How does a small antibody domain hold on to a surface where greasy and aromatic side chains lie among serines, backbone groups and charges? It has to cover the former without depriving the latter of polar partners. That was the problem posed by this site on a DUF4377 domain-containing protein from Bacteroides sp.

The target sequence was: MKKKLFLLTVLGLFFTGCEKALEYDDISTITVASQKLEGLIFSCGINIKDKVYAIKKNEITTWSSFGHSINGFDYQEGNEYVIRIGTKNHYDPSMGDPSWDEYHLIEVISQTPKDSDGLPENFIPSWWEEKK

The starting binder, a nanobody, was: QVQLVESGGGLVQPGGSLRLSCAASGFTLSSYFMGWFRQDPGKEREFVAALFPGSDDTAYADSVKGRFTISRDNAKNTLYLQMNNPKPEDTAVYYCARMDGIYSDSGNPDFNYWGQGTQVTVSS

Predicted starting complex, target first:
Amino acid sequence: MKKKLFLLTVLGLFFTGCEKALEYDDISTITVASQKLEGLIFSCGINIKDKVYAIKKNEITTWSSFGHSINGFDYQEGNEYVIRIGTKNHYDPSMGDPSWDEYHLIEVISQTPKDSDGLPENFIPSWWEEKK
Amino acid sequence: QVQLVESGGGLVQPGGSLRLSCAASGFTLSSYFMGWFRQDPGKEREFVAALFPGSDDTAYADSVKGRFTISRDNAKNTLYLQMNNPKPEDTAVYYCARMDGIYSDSGNPDFNYWGQGTQVTVSS
Repeated sequence: MKKKLFLLTVLGLFFTGCEKALEYDDISTITVASQKLEGLIFSCGINIKDKVYAIKKNEITTWSSFGHSINGFDYQEGNEYVIRIGTKNHYDPSMGDPSWDEYHLIEVISQTPKDSDGLPENFIPSWWEEKK
Repeated sequence: QVQLVESGGGLVQPGGSLRLSCAASGFTLSSYFMGWFRQDPGKEREFVAALFPGSDDTAYADSVKGRFTISRDNAKNTLYLQMNNPKPEDTAVYYCARMDGIYSDSGNPDFNYWGQGTQVTVSS
């Protein structure tokens, strides 16, 4: 990992929002698959099918749906990434506002041209019904 | 931070009813996909019901359709599972979950927040 960081750190300098790294509520490292898949997102008050990232976190071996934008991440299909992201949690019950999370790229740790292994066909759960 | 606390489990007779509660803190419950799962010892967790953010859209496992109802109370920031006409096969530990994305059938627990569970036992 650290040997790849030198090469990809140079590439990542053009794509990071590093100035916000110290203000995040959470910082995590994720693997991002080489292609987005169809999944479900909540957008503008409705649940819709759309393309979502497929991610892995640390030692987890299965791909999961990640239906959020990652600010500052210039994702290019055909590459498997390892990235460090920061999360801002927005929650104020006294204001009656919705709760939501913002995700920001801190750095690209690696970017490997490859087809990711073990991707499902999509992230549409069998129990989800589109009608009614 | 994010916390989910289940309550309302216990012993119930077949054909009776029981309501499970999940008090949420650290987030606005209606902004996220919420769900109920259940687990027998030594088995994987099984999907029971889901409630979609912002709307009253719901989904149910076939085994509970028509008997269980998922709902929420936004003023109390609380999720419910109304269990009507329970069967011995419904005996399990029930878990409340916040789903940060909608899982495929295999799920990934590192991106869900889970409560500690509440036992439901349906007497034979």

All structures and outcomes here came from computation, and none from experiment. Numbering runs sequentially along each chain, without an antibody scheme.

At the start, the binder's CDR1 lay against target Ser99, while Arg98 in CDR3 formed a salt bridge with target Asp101. Binder residues Phe47, Ala50, Phe52, Ala59 and Met99 gathered around target Trp127. Each candidate made two swaps in the running best, initially this starting design.

The first candidate, A59V with I102R, was predicted to be severely damaging. Ala59 in CDR2 had rested on target Trp127, and Ile102 in CDR3 on target Leu40 and Pro125. Afterwards the binder could not be placed reliably. A charge may have suited that nonpolar patch poorly, though the branched valine could also have contributed.

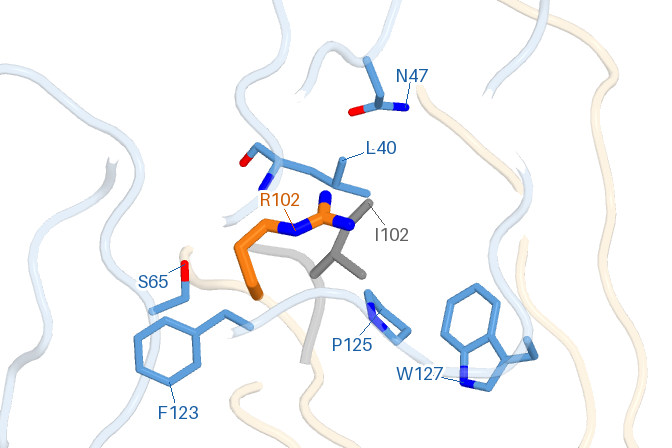
I102R near target Leu40, Pro125 and Trp127, with the old side chain gray, the new one orange and target residues blue. Each close-up shows one of several predicted models, with close polar atoms joined by dashes; some don't hold up in repeat predictions, and the text doesn't count them.

P53Y with D105G came out behind in the prediction. In CDR2, tyrosine kept the proline's contact with target Phe42 but lost Asn47. In CDR3, glycine gave up the aspartate's hydrogen bond to target Ser126. Either loss might have mattered, as might looser loops.

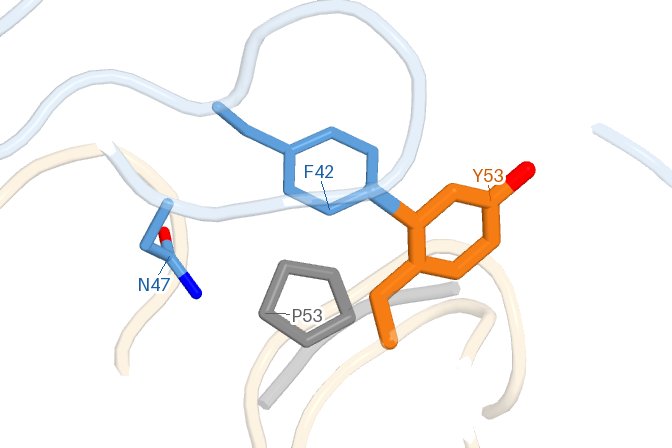
P53Y beside target Phe42 and Asn47.

T28V and F33R, both in CDR1, were predicted to be damaging. Thr28 had touched target Ser99, and Phe33 target Asn47, but no dependable arrangement emerged for their replacements. The effects of removing a hydroxyl and trading a ring for a charge could not be separated.

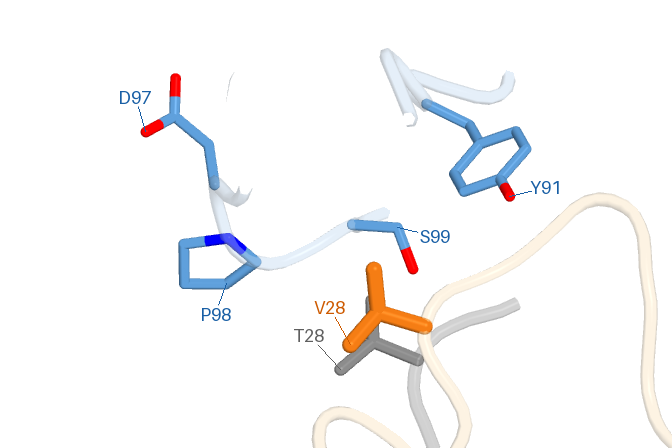
T28V with target Tyr91, Asp97, Pro98 and Ser99.

Pairing F33V with I102W was predicted to be tolerated, without displacing the running best. Valine made no lasting contact, and tryptophan lay against target Ser64 instead of Leu40 and Pro125. A new salt bridge from binder Asp57 to target Lys131 may have offset the lost packing.

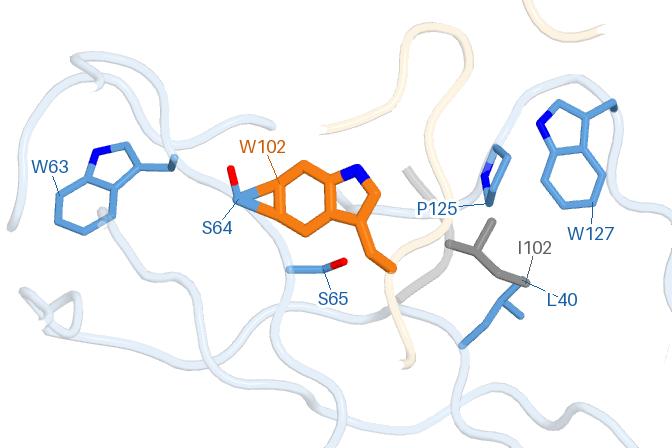
I102W among target Leu40, Ser64, Pro125 and Trp127.

With F27E and T28L in CDR1, the design came out far behind in the prediction. Phe27 had only grazed target Tyr91 and Ser99, while Thr28 had leaned on that serine. The new complex was too uncertain to read. Possibly the phenylalanine had supported the loop's shape in a way glutamate could not.

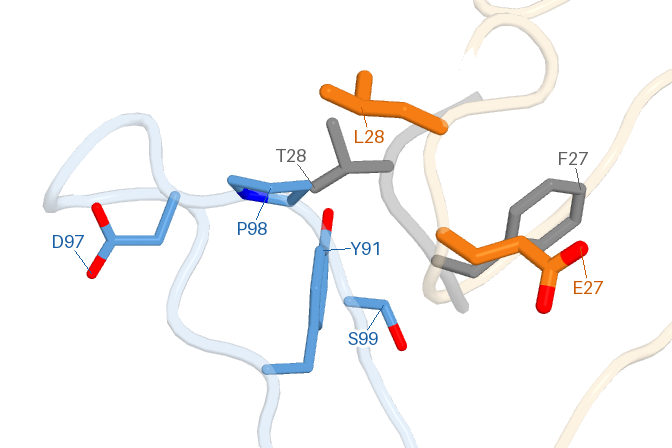
T28L and F27E near target Tyr91, Pro98 and Ser99.

G26A with R98S was predicted to be highly damaging. Gly26 in CDR1 had scarcely reached target Tyr91, whereas Arg98 had supplied the salt bridge to target Asp101. Serine cannot replace that charge, a plausible reason why the binder found no convincing placement, although alanine might also have strained CDR1.

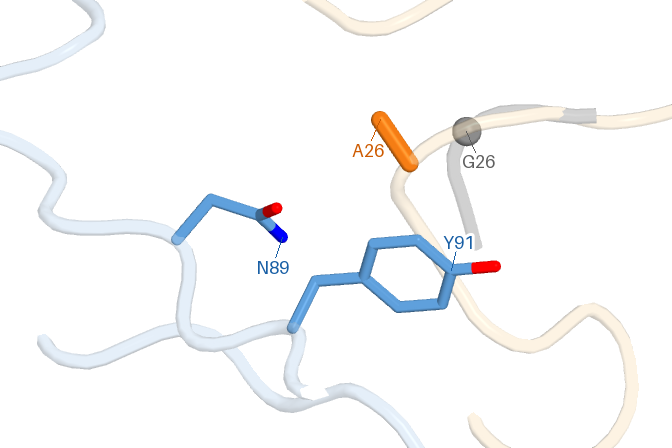
G26A near target Asn89 and Tyr91.

The CDR2 swaps F52M and A59P came out about level in the prediction and were not kept. Methionine covered target Asn47, Trp127 and Trp128 as phenylalanine had, and proline took over alanine's contact with Trp127. Other nonpolar shapes apparently served here, although binder Thr28 lost its packing against target Ser99.

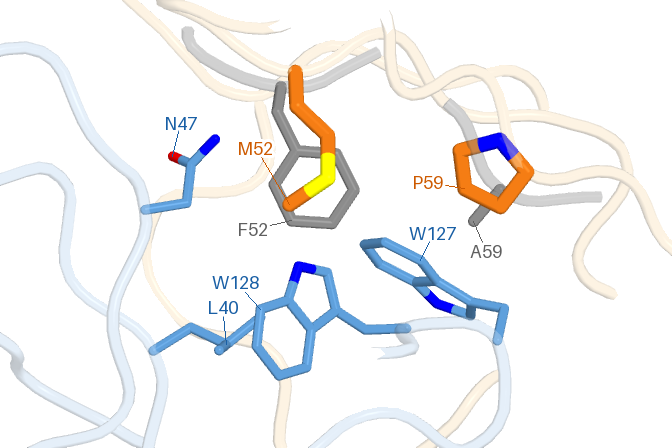
F52M and A59P with target Asn47, Trp127 and Trp128.

Combining G54N with R98F put the design far behind in the prediction. Gly54 in CDR2 had just brushed target Phe42, and the new geometry was unreliable. Both candidates that removed the arginine's salt bridge had now fared badly, which suggested that it mattered, though each had also replaced a glycine.

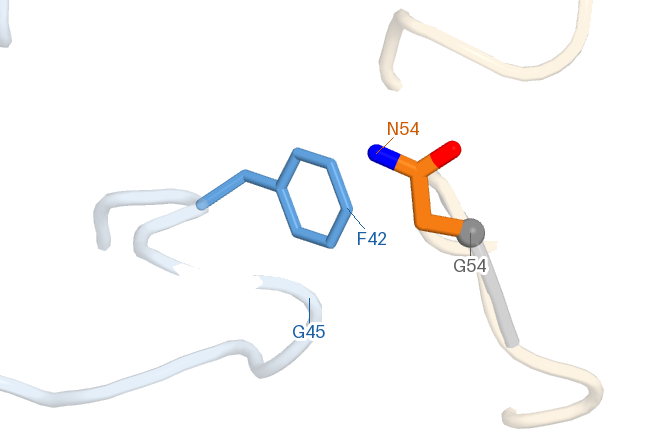
G54N, laid onto the earlier design's pose, near target Phe42 and Gly45.

G26Q with F27I was predicted to be tolerated, and the starting design remained the running best. Both positions kept their glancing contacts, so neither the glycine nor the aromatic ring seemed essential. Elsewhere, binder Tyr32 gained hydrogen bonds to target Ser99 and the Trp100 backbone, and binder Phe111 reached target Ile30, without net benefit.

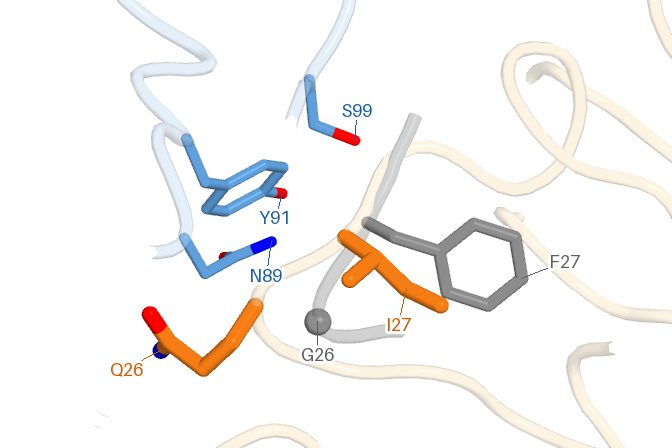
F27I and G26Q beside target Asn89, Tyr91 and Ser99.

Y32F with I102F was predicted to be advantageous and became the running best. In CDR1, Phe32 stayed against target Ser99 but lacked the hydroxyl that had bonded to Asp101. Where isoleucine had met target Leu40 and Pro125, Phe102 lay against Pro125 and Trp127, and its backbone formed hydrogen bonds with target Ser65. The ring may have seated CDR3 so that nonpolar packing and backbone pairing could coexist, though neither swap was tested alone.

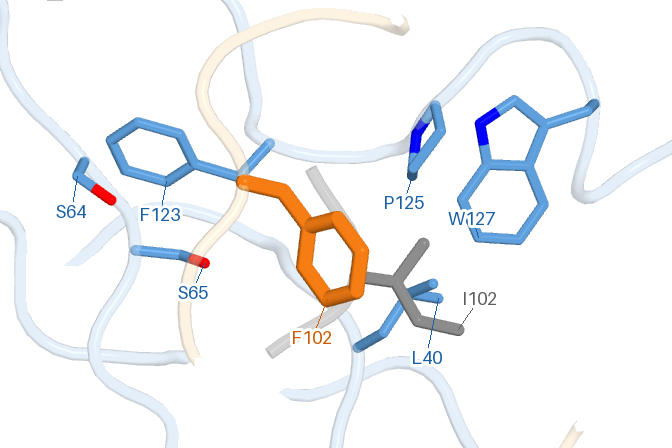
I102F, with the old binder laid onto the new pose, near target Ser65, Pro125 and Trp127.

On that background, T28H with M99K came out far behind in the prediction. Thr28 had by now nestled against target Pro98 and Ser99, hydrogen bonding to Ser99 and the Asp97 backbone, while Met99 in CDR3 touched target Trp127. No trustworthy complex remained. Histidine may have been too bulky, or lysine too polar for the tryptophan's surroundings.

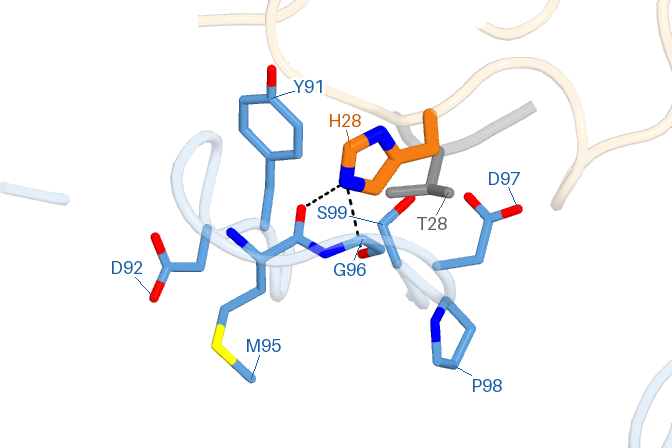
T28H beside target Asp97, Pro98 and Ser99.

G26A together with F27R was predicted to be strongly damaging. The old residues had only skimmed the target around Tyr91, and the new ones could not be located with confidence, so contacts did not explain the result. Still, both charged replacements at binder position 27 had accompanied large setbacks, whereas isoleucine had not.

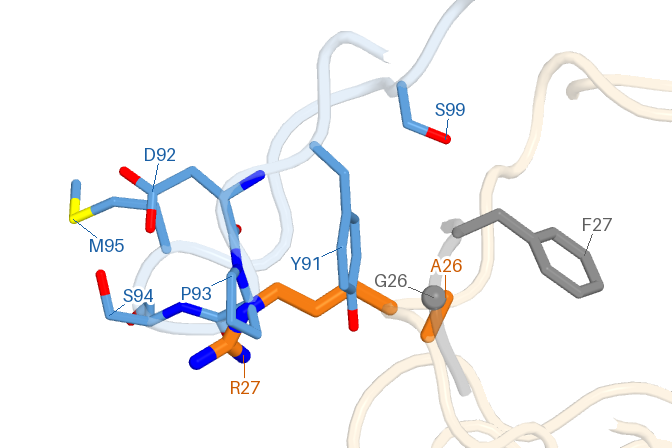
F27R and G26A, laid onto the earlier design's pose, near target Tyr91 and Ser99.

F102I and F111D, both in CDR3, came out behind in the prediction. The restored isoleucine hardly reached target Ser65, losing the ring's packing and the backbone hydrogen bonds. Asp111 bonded to target Ser64 where phenylalanine had covered Ile55, Lys57 and Phe66, and binder Pro53 slipped off target Asn47. One new polar contact apparently could not repay those losses.

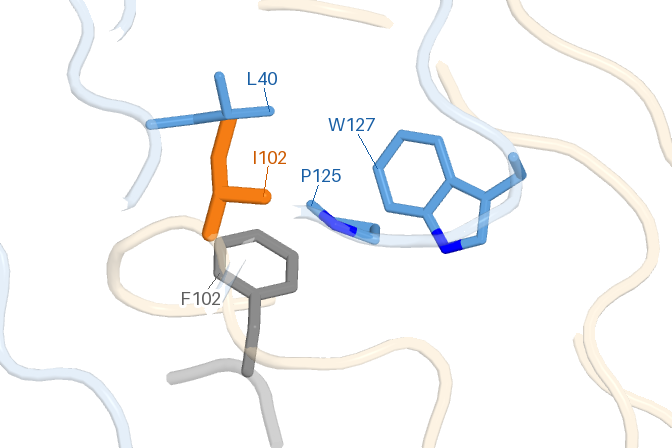
F102I, with the old binder laid onto the new pose, near target Leu40, Pro125 and Trp127.

A59Y with Y103S came out ahead in the prediction, and both swaps were carried forward. Alanine had touched only target Trp127, but Tyr59 extended across Trp127, Trp128, Glu129 and Lys131, hydrogen bonding to Trp128 and the Glu129 backbone. A ring with a polar tip plausibly suited this mixed surface. In CDR3, Ser103 made only faint contacts where tyrosine had pressed on target Ser64, and its smaller size may also have helped. Meanwhile binder Phe33 moved from target Asn47 to Ile41 and Phe42, and binder Phe52 reached target Leu40.

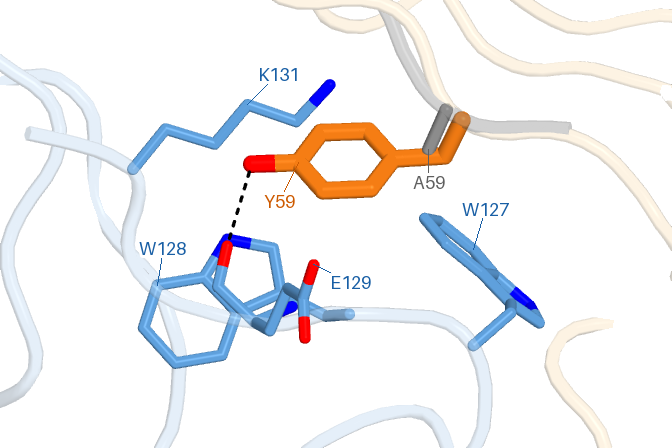
A59Y with target Trp127, Trp128, Glu129 and Lys131.

In CDR2, G54E with D57Q was predicted to be very damaging. Gly54 had sat near target Phe42 and Gly45, and Asp57 against target Lys131, but neither replacement held a contact. Binder Phe33 also lost target Ile41, and binder Phe52 lost target Leu40 and Trp127, suggesting that the disturbance spread into the neighbouring packing.

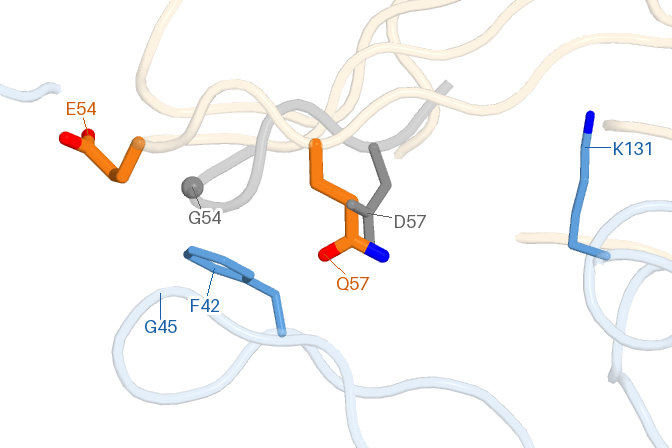
G54E and D57Q near target Phe42, Gly45 and Lys131.

F32Y with F111L came out about even in the prediction, leaving the running best unchanged. Tyrosine regained its hydrogen bond to target Asp101, and binder Asp100 no longer sat close to that like charge. Leucine, however, lost phenylalanine's contacts with target Ile55, Lys56 and Lys57. Gains and losses may have cancelled.

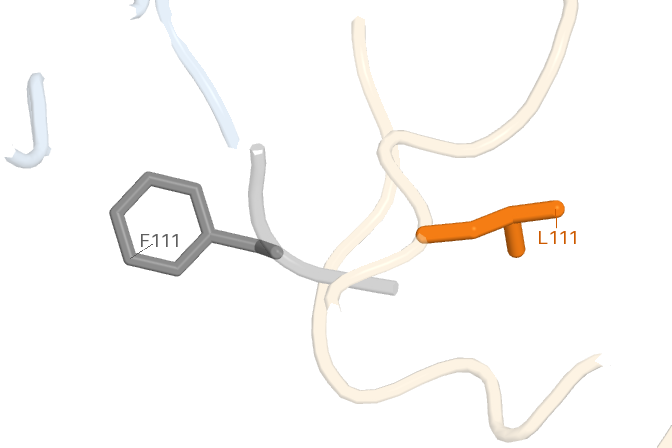
F111L, with the old binder laid onto the new pose and no target residue close enough to draw.

Y59D with N108H was predicted to be tolerated, but was not adopted. Aspartate replaced the tyrosine's broad contacts with a hydrogen bond to target Trp127. In CDR3, histidine lost asparagine's bond to target Ser64 and merely brushed Ile60. The binder shifted, gaining packing at target Trp100, Leu40 and Pro125 while losing some at Ile41, Phe42 and Trp127. That rearrangement may have compensated for the missing tyrosine.

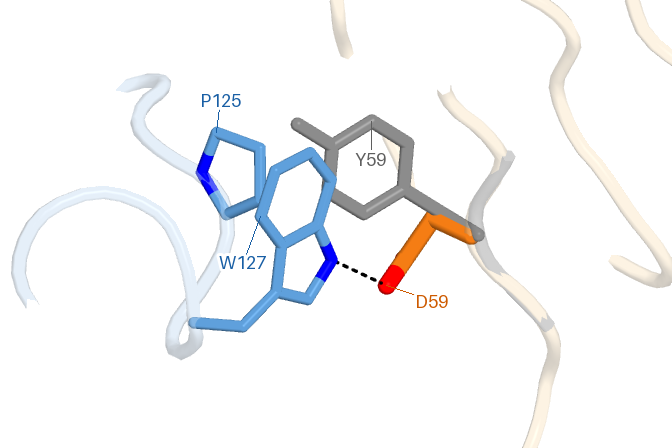
Y59D, with the old binder laid onto the new pose, beside target Pro125 and Trp127.

T28Q with F102T came out far behind in the prediction. Gln28 kept a backbone hydrogen bond to target Ser99, but lost the bond to Asp97 and lay against Tyr91 instead of Pro98 and Ser99. Thr102 retained target Pro125 and some bonding to Ser65, and added a bond to the Phe123 backbone, but lost Trp127. Both positions seemed to have surrendered a closer fit.

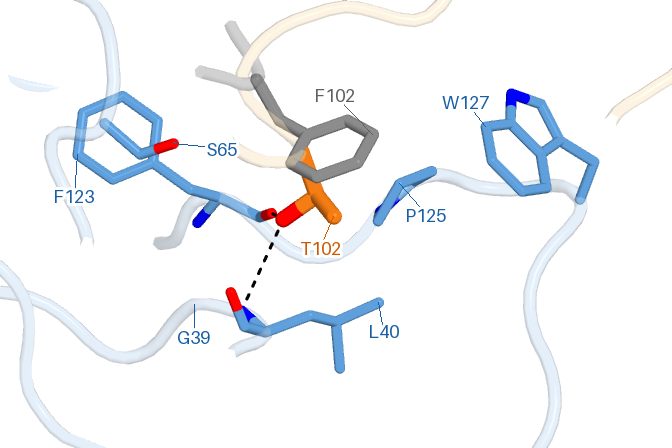
F102T among target Ser65, Phe123, Pro125 and Trp127.

The best design overall therefore carried Y32F, A59Y, I102F and Y103S. It came out far ahead of the start in the prediction, with a confidently modelled interface.

Its sequence was: QVQLVESGGGLVQPGGSLRLSCAASGFTLSSFFMGWFRQDPGKEREFVAALFPGSDDTYYADSVKGRFTISRDNAKNTLYLQMNNPKPEDTAVYYCARMDGFSSDSGNPDFNYWGQGTQVTVSS

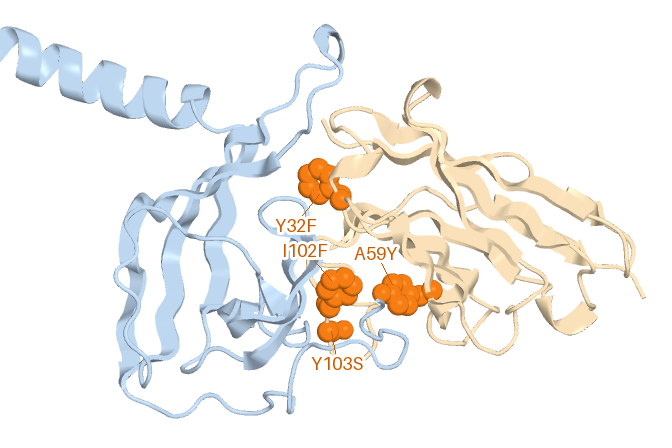
The whole final complex, with the target pale blue, the binder pale orange and side chains that differ from the start as orange spheres.

So what did this target want from a binder? The predictions favored aromatic and nonpolar cover around target Trp127, combined with hydrogen bonds nearby. That meant binder Phe102 against target Pro125 and Trp127, its backbone paired with target Ser65, and phenylalanine or methionine at binder position 52. They favored binder Tyr59 together with Ser103, although a shifted arrangement managed without that tyrosine. Elsewhere they favored keeping the binder's small, polar Thr28 beside target Asp97 to Ser99, and its positive Arg98 opposite target Asp101, while position 32 accepted either phenylalanine or tyrosine.

The predictions argued against introducing charge at binder positions 27, 33, 99 and 102, and against enlarging Gly54. Because the swaps always came in pairs, each of these preferences remained an inference.